Editing a nanobody against a bacterial peptidase A2 domain protein

The surface covered by this nanobody was a patchwork of strands, loops and one short helix on a bacterial peptidase A2 domain-containing protein, with hydrophobic side chains lying among acidic ones. Every structure and binding change described here was predicted by computation, and none was measured.

Target sequence: MQFIEHDGLIFIPITLGYNSKSYQVTDCILDTGSAGTIIDVDLIGFNPKIPGILKRLHGIGGHQDVVAQQVDFIKIENCRLENILVEFGDLKNSYGIKGILGTNLLRFMNFYLNFNQREIEFFFNE

Starting nanobody: QVQLVESGGGLVQAGDSLRLSCAASGRTISPIAMGWFRQAPGKERERVASISWINGKTDYADSVKGRFTISRDNAKRTLYLQMNTLKPEDTAVYYCAAARTLYTEYWGQGTQVTVSS

Predicted structure:
């Protein structure tokens, strides 16, 4: 698939299955330096009644509360992953980003990056 | 190893201006955001201003709105804080900070700004 590179960061689209609905998140940062996966809360119909864990983040954009919930699935190209914990918080107003894909998700895939062609390919684990 | 290095602090009179700079020492970083914090003696560290590295969106503490301006130079990977109309209550150690992700932050050692009446 094609990726967007901006200021040394790689952006890819995902499909998020949440609360029996499907959402396209077009610009997620691929970040092997992050342990967790975070999606902007305003991109989905957030349901606080789904069991979750409340966390407080202290960052450059200020303090905020985030809620970690297990989502229905995350899909990247033809790779579908279930049982992924996703944190929902304010990424858009604080940083102008839609999501960060961390190693809790990425560890289940192999992928190749081609910077000359702006291409990334995802494979099942070998 | 990455270190953030602040410069431009000093002693000035009320009403004066100062410009703080922050640059990375060592490896280049690709942050998602950078900001300025300050800590006066006996007070908690407070956020002064922030800028997204992604879309350039800025945010300011109410106490500095209209007087301070945060900016970046992408080519030099340098963060600036222009401080105009300085007041004695702006006296603090000013820290530069950067986040590569929401969970990783880098801090500078700080630069003293002292504003006399």
């Amino acid at each position: 698939m094609q990726f967007i590179e901006h200021d040394g960061l790689i952006f890819i689209p995902i499909t998020l299955g949440y609360n029996s609905k499907s959402y396209q998140v077009t610009d997620c940062i691929l970040d092997t330096g992050s342990a967790g996966t975070i999606i902007d809360v305003d991109l989905i119909g957030f349901n606080p009644k789904i069991p979750g864990i409340l966390k407080r983040l202290h960052g450059i954009g200020g303090h905020q509360d985030v809620v970690a919930q297990q989502v229905d699935f995350i899909k990247i190209e033809n790779c579908r992953l279930e049982n992924i914990l996703v944190e929902f918080g304010d990424l858009k107003n604080s940083y102008g980003i839609k999501g960060i894909l961390g190693t809790n998700l990425l560890r289940f895939m192999n992928f190749y990056l081609n910077f000359n062609q702006r291409e990334i390919e995802f494979f099942f684990n070998e | 190893q990455v270190q953030l290095v602040e410069s431009g602090g000093g002693l000035v009179q009320a009403g004066d201006s100062l410009r703080l700079s922050c640059a990375a020492s060592g490896r280049t970083i690709s942050p998602i955001a950078m900001g300025w914090f300050r800590q006066a003696p006996g007070k908690e560290r407070e956020r002064v201003a922030s800028i997204s590295w992604i879309n350039g969106k800025t945010d300011y503490a109410d106490s500095v709105k209209g007087r301070f301006t945060i900016s970046r130079d992408n080519a030099k990977r340098t963060l600036y804080l222009q401080m105009n109309t300085l007041k004695p209550e702006d006296t603090a150690v000013y820290y530069c900070a950067a986040a590569r992700t929401l969970y990783t932050e880098y801090w500078g050692q700080g630069t003293q700004v002292t504003v006399s009446s």

Residues are numbered sequentially along each chain, not by an antibody scheme. Each mutant was made from, and compared with, the best design up to that point, called the baseline.

1. G35V added a branched side chain in CDR1, where the glycine had only grazed the target's Ile60. Association was predicted to be less favorable than for the baseline. The mutant could not be placed reliably on the target, so there were no contacts to inspect, but the site may have lacked room for a side chain.

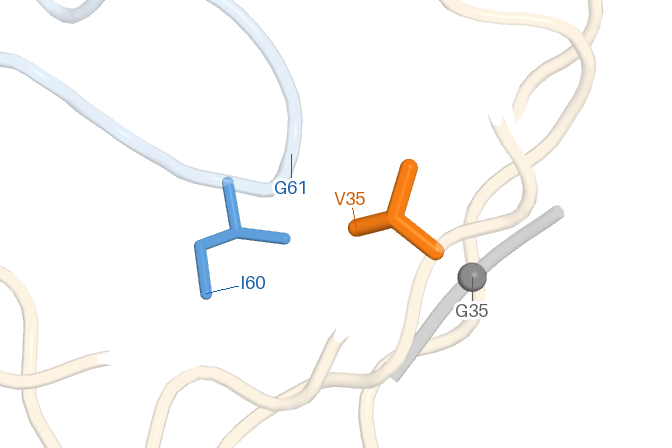
G35V near target Ile60 and Gly61, with the old side chain gray, the new one orange and target residues blue. The close-ups each come from a single predicted structure, whose polar contacts are dashed; the discussion ignores those that don't recur across predictions.

2. L102V shortened a CDR3 residue that had rested against the target's Ile38, Leu57, Leu91 and Tyr95. The modelled complex appeared more stable, and this mutant became the baseline. Val102 kept target Ile38 and Tyr95 and picked up Ile100, while the binder's Lys57 gained a hydrogen bond to target Asn93. A more compact side chain probably fitted this hydrophobic patch better.

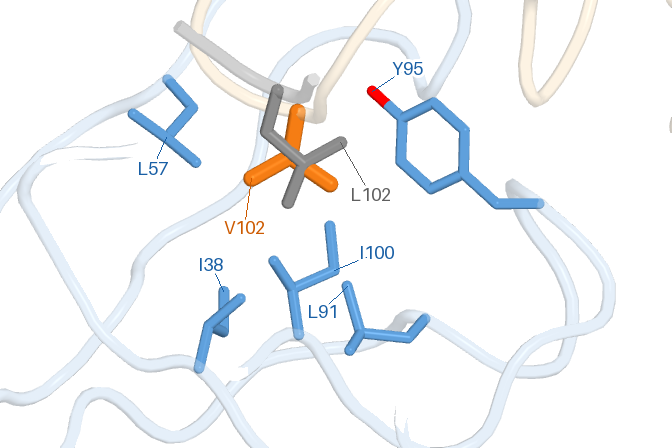
L102V among target Ile38, Leu57, Leu91, Tyr95 and Ile100.

3. I32P replaced a CDR1 residue lying against the target's Tyr95, and V102L restored leucine where valine had met target Ile38, Tyr95 and Ile100. The complex was predicted to be far looser than the baseline's. No dependable pose emerged. Only Pro32 distinguished this mutant from the starting design, which did have a defined interface, so the proline probably distorted CDR1 or removed needed packing.

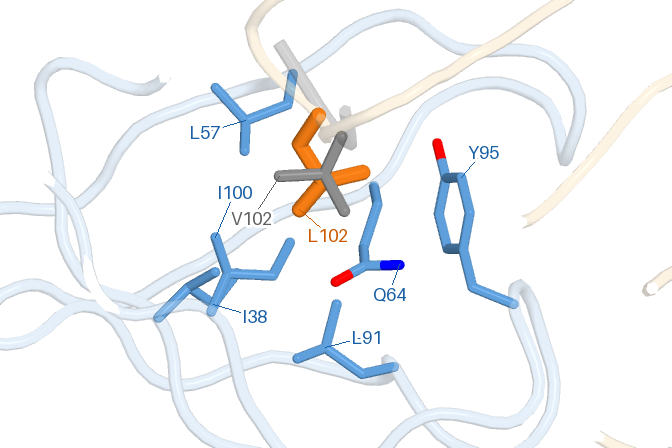
V102L with target Ile38, Leu57, Leu91, Tyr95 and Ile100.

4. A33Y in CDR1 and S52D in CDR2 changed two residues that touched the target's Tyr95, the serine also hydrogen-bonding to its backbone. The mutant was expected to bind far less avidly, and its position on the target was uncertain. Tyrosine may have crowded the site, or aspartate may have faced backbone carbonyls with no hydrogen to donate; the two effects could not be separated.

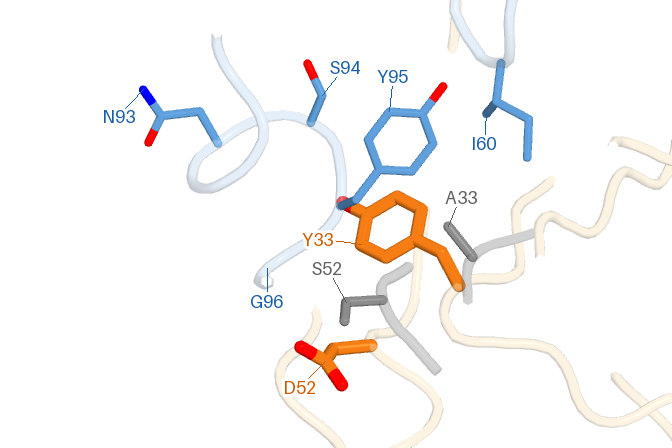
A33Y and S52D near target Ile60, Asn93, Ser94, Tyr95 and Gly96.

5. I54L moved the branch point of a CDR2 side chain that had leaned on the target's Ile97. The edit impaired predicted binding. Leu54 contacted target Leu9 instead, suggesting that shape mattered here as well as hydrophobicity.

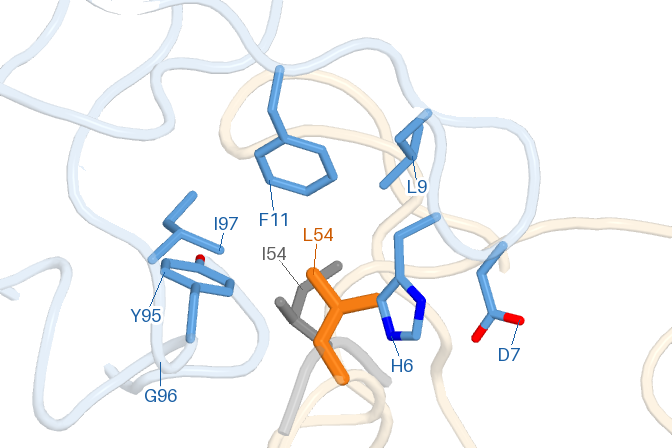
I54L beside target Leu9, Phe11 and Ile97.

6. G35S put a small polar group on the CDR1 glycine at the edge of the target's Ile60. It was predicted to make a poorer binder than the baseline. As with valine, there was no reliable pose. That both edits fared badly suggested a need for glycine's small size or backbone freedom.

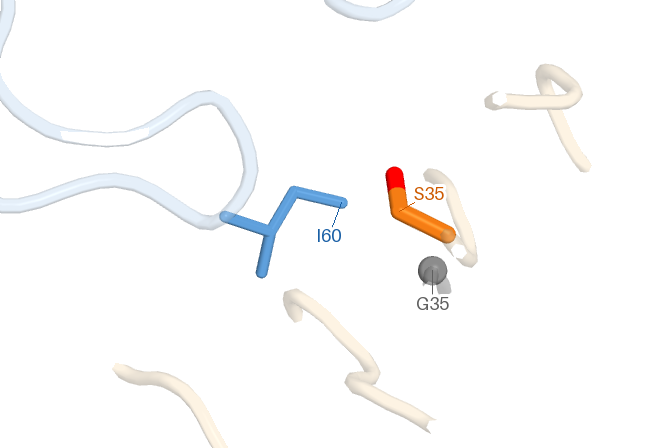
G35S next to target Ile60.

7. N55W introduced a large aromatic ring in CDR2, where asparagine had only brushed the target's Gly96. Computed association was disfavored relative to the baseline. Trp55 lay against target His6 and Gly96 and hydrogen-bonded to the Gly96 backbone. However, binder Ile54 shifted from target Ile97 to Leu9, and binder Lys57 lost its hydrogen bond to Asn93. Accommodating the ring may have cost more than its contacts returned.

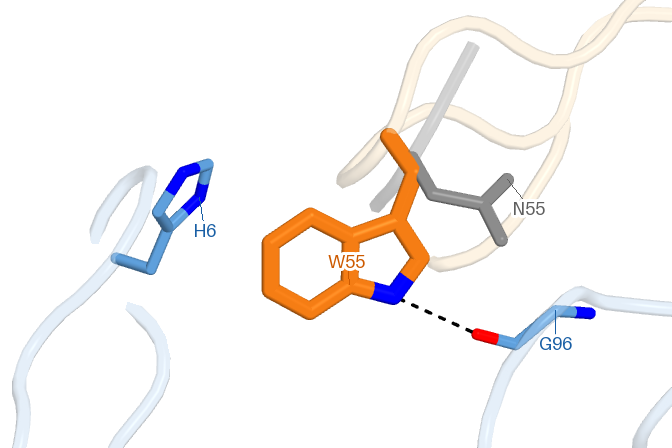
N55W with target His6 and Gly96.

8. S52Q lengthened the CDR2 residue that had touched the target's Tyr95 and hydrogen-bonded to its backbone. The complex appeared more stable in the model, and the edit was carried forward. Gln52 hydrogen-bonded to the backbone of target Asn93, Ser94 and Gly96 while packing against Ser94 and Tyr95. Its long, neutral amide apparently suited the end of this helix, where carbonyls lack their usual helical partners, enough to offset several contacts lost elsewhere.

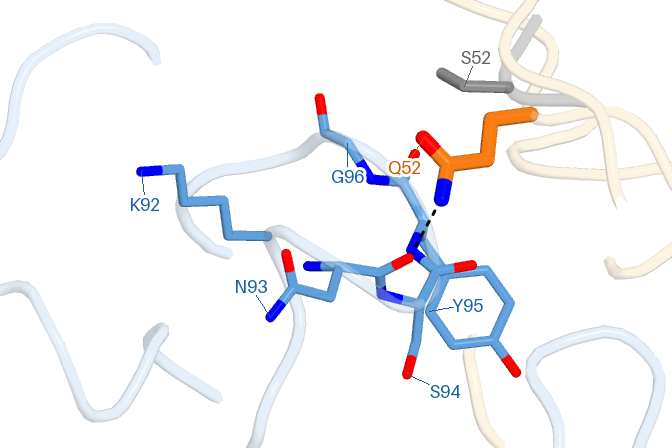
S52Q alongside target Lys92, Asn93, Ser94, Tyr95 and Gly96.

9. V102D placed a carboxylate where valine now contacted the target's Ile38, Leu57 and Tyr95. The predicted complex was looser than the baseline's. Asp102 sat against target Ser34 instead, and the binder lost both the Arg100 salt bridge to target Asp31 and the Tyr103 hydrogen bond to target Glu87. The cost of burying a charge probably drove the loop off the hydrophobic patch.

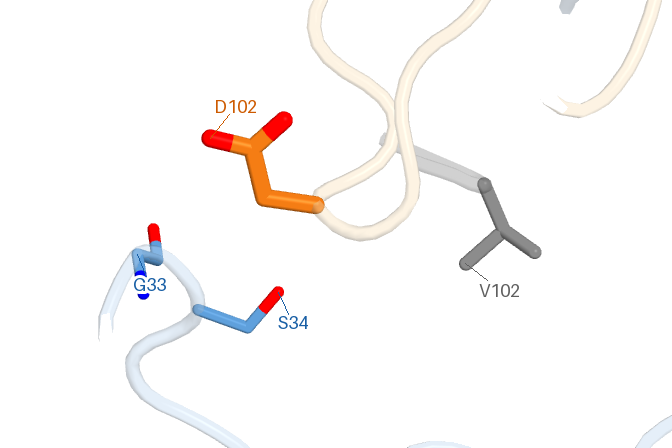
V102D near target Gly33 and Ser34, with the old binder laid onto the new pose.

10. T101D added a negative charge in CDR3, where threonine had made only glancing contact with the target's Asp31, Ser34 and Ile100. The mutant was expected to bind more avidly and became the baseline. Asp101 lay close to target Asp31, a pairing that would ordinarily repel, while binder Arg100 gained packing against target Gly33. These contacts did not readily explain the gain.

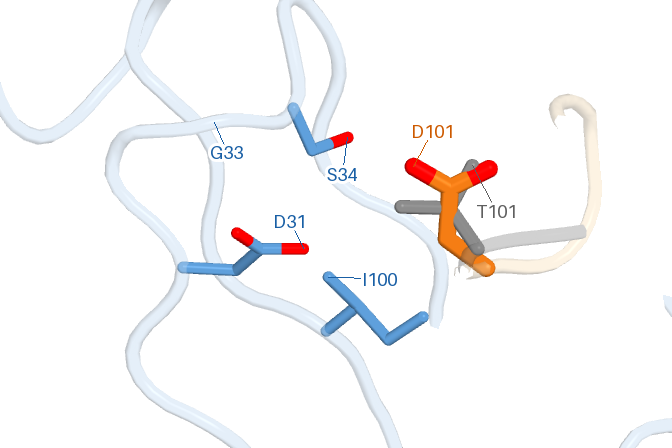
T101D with target Asp31, Gly33, Ser34 and Ile100.

11. D101N neutralized the side chain facing the target's Asp31. It had essentially no effect on predicted binding, and the baseline stayed. Asn101 hydrogen-bonded to Asp31, but binder Arg100 lost its contact with target Gly33. Since acid and amide fared alike, charge seemed not to be decisive here.

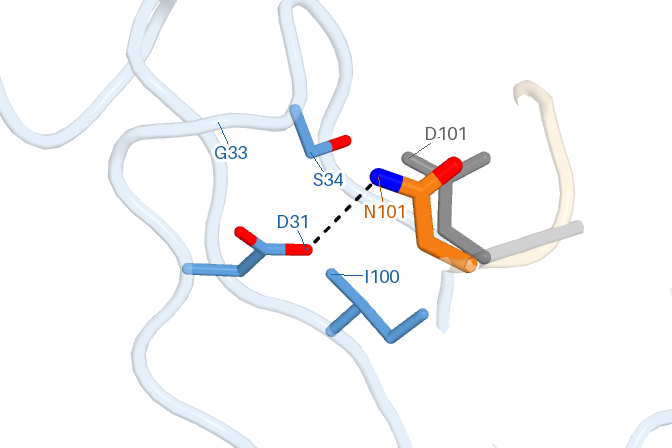
D101N with target Asp31, Gly33, Ser34 and Ile100.

12. S50M enlarged a CDR2 residue that had skimmed the target's Ile60, and V102P replaced the valine resting on target Ile38 and Tyr95. Together they were predicted to make a better binder, and both were kept. Met50 lightly touched target Ile60, Gly61 and Ser94, Pro102 retained Tyr95, and the binder's framework Arg47 gained a hydrogen bond to the Ile60 backbone. Methionine may have filled space, or proline stiffened CDR3, but neither was tested alone.

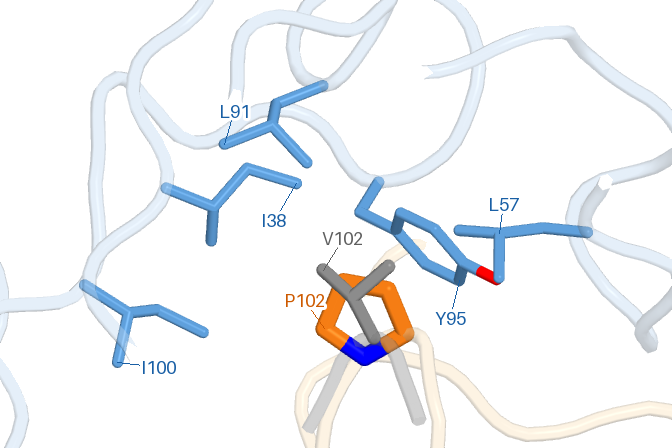
V102P among target Ile38, Leu57, Leu91, Tyr95 and Ile100.

13. I29S changed a CDR1 residue with no consistent target contact. Predicted association was on par with the baseline, which was retained. Ser29 just reached target Leu9, and binder Ser30 gained contact with target Asp7. The position was probably too peripheral to matter much.

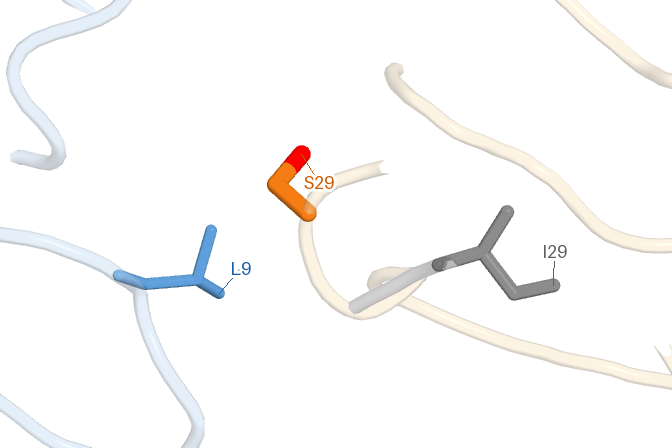
I29S near target Leu9, with the old binder laid onto the new pose.

14. I54L altered the CDR2 residue now resting on the target's Phe11, while Y103F removed the hydroxyl from a CDR3 tyrosine that touched target Leu57 and hydrogen-bonded to Glu87. The modelled complex appeared about as stable as the baseline's, and neither edit was kept. Leu54 contacted target His6, Asp7, Leu9 and Phe11, and Phe103 met Ile38, Leu57 and Glu87. Broader packing may have offset the lost hydrogen bond, although I54L alone had been unfavorable in an earlier baseline.

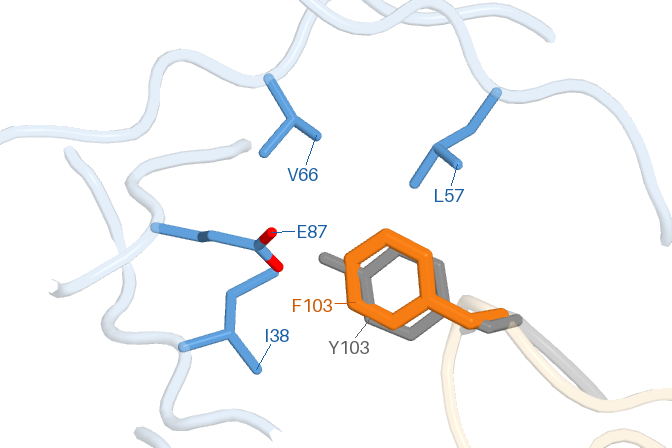
Y103F with target Ile38, Leu57, Val66 and Glu87.

15. W53L trimmed a CDR2 tryptophan that by then only grazed the target's Asp7, and D101N again neutralized the residue beside target Asp31. The complex was predicted to be tighter, and this mutant became the baseline. Leu53 brushed target His6, and Asn101 hydrogen-bonded to Asp31. The binder's framework Arg72 and Arg77 regained salt bridges to Asp7, and its Met50 packed against target Tyr95. D101N alone had made no difference earlier, so removing the bulky ring may have helped the arginines approach, but W53L was never tested separately.

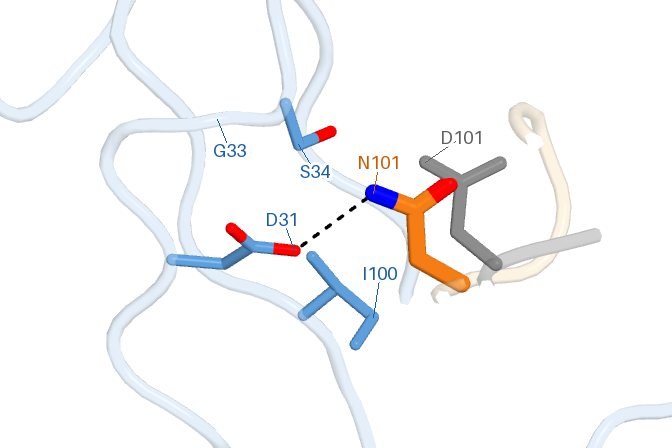
D101N beside target Asp31, Gly33, Ser34 and Ile100.

16. L53N made the residue at the fringe of the target's His6 polar. The mutant was expected to bind much as the baseline did and was not adopted. Asn53 only skimmed target His6 and Asp7, suggesting that polarity mattered little at this position.

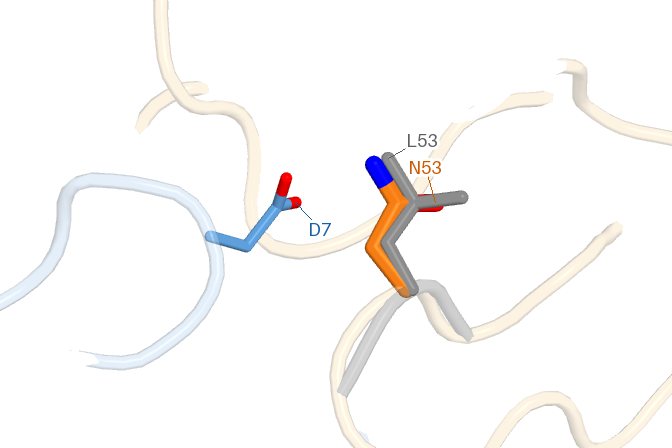
L53N near target Asp7.

The best design overall was mutant 15, carrying S50M, S52Q, W53L, T101N and L102P relative to the start. It was predicted to bind far better than the starting nanobody, with a confidently modelled interface.

Final nanobody: QVQLVESGGGLVQAGDSLRLSCAASGRTISPIAMGWFRQAPGKERERVAMIQLINGKTDYADSVKGRFTISRDNAKRTLYLQMNTLKPEDTAVYYCAAARNPYTEYWGQGTQVTVSS

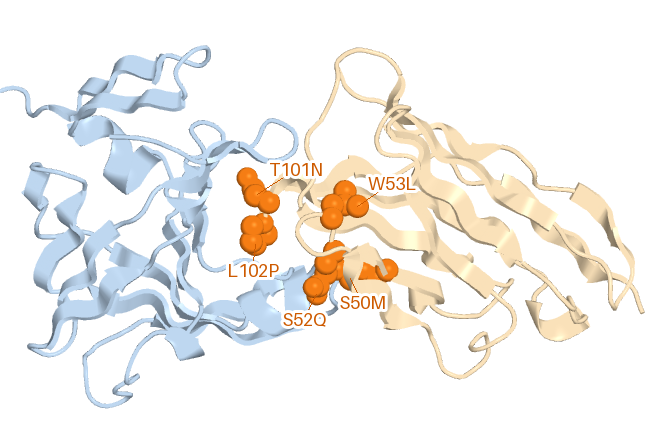
The whole final complex, with the target pale blue, the binder pale orange and side chains that differ from the start as orange spheres.

The predictions favored a binder that enclosed two hydrophobic residues of the target. Tyr95 was surrounded by binder Ile32, Ala33, Met50, Gln52, Ala99 and Pro102, and Ile60 by Phe37, Met50, Ala99, Glu105 and Trp107. Binder position 102 did best with a compact nonpolar side chain, and position 103 carried an aromatic ring against target Ile38, Leu57 and Glu87. At position 52, a long neutral amide was favored for hydrogen bonding to the backbone of the target's helix.

In the preferred design, target Asp7 paired with binder Arg72 and Arg77, and target Asp31 with binder Arg100 and Asn101, although aspartate had served equally at 101 in the one direct comparison. Leucine and asparagine both suited binder position 53, and isoleucine remained the safer choice at 54. The predictions argued against replacing the binder's Gly35, and against proline at 32, tryptophan at 55, aspartate at 102, and the combination of Tyr33 with Asp52.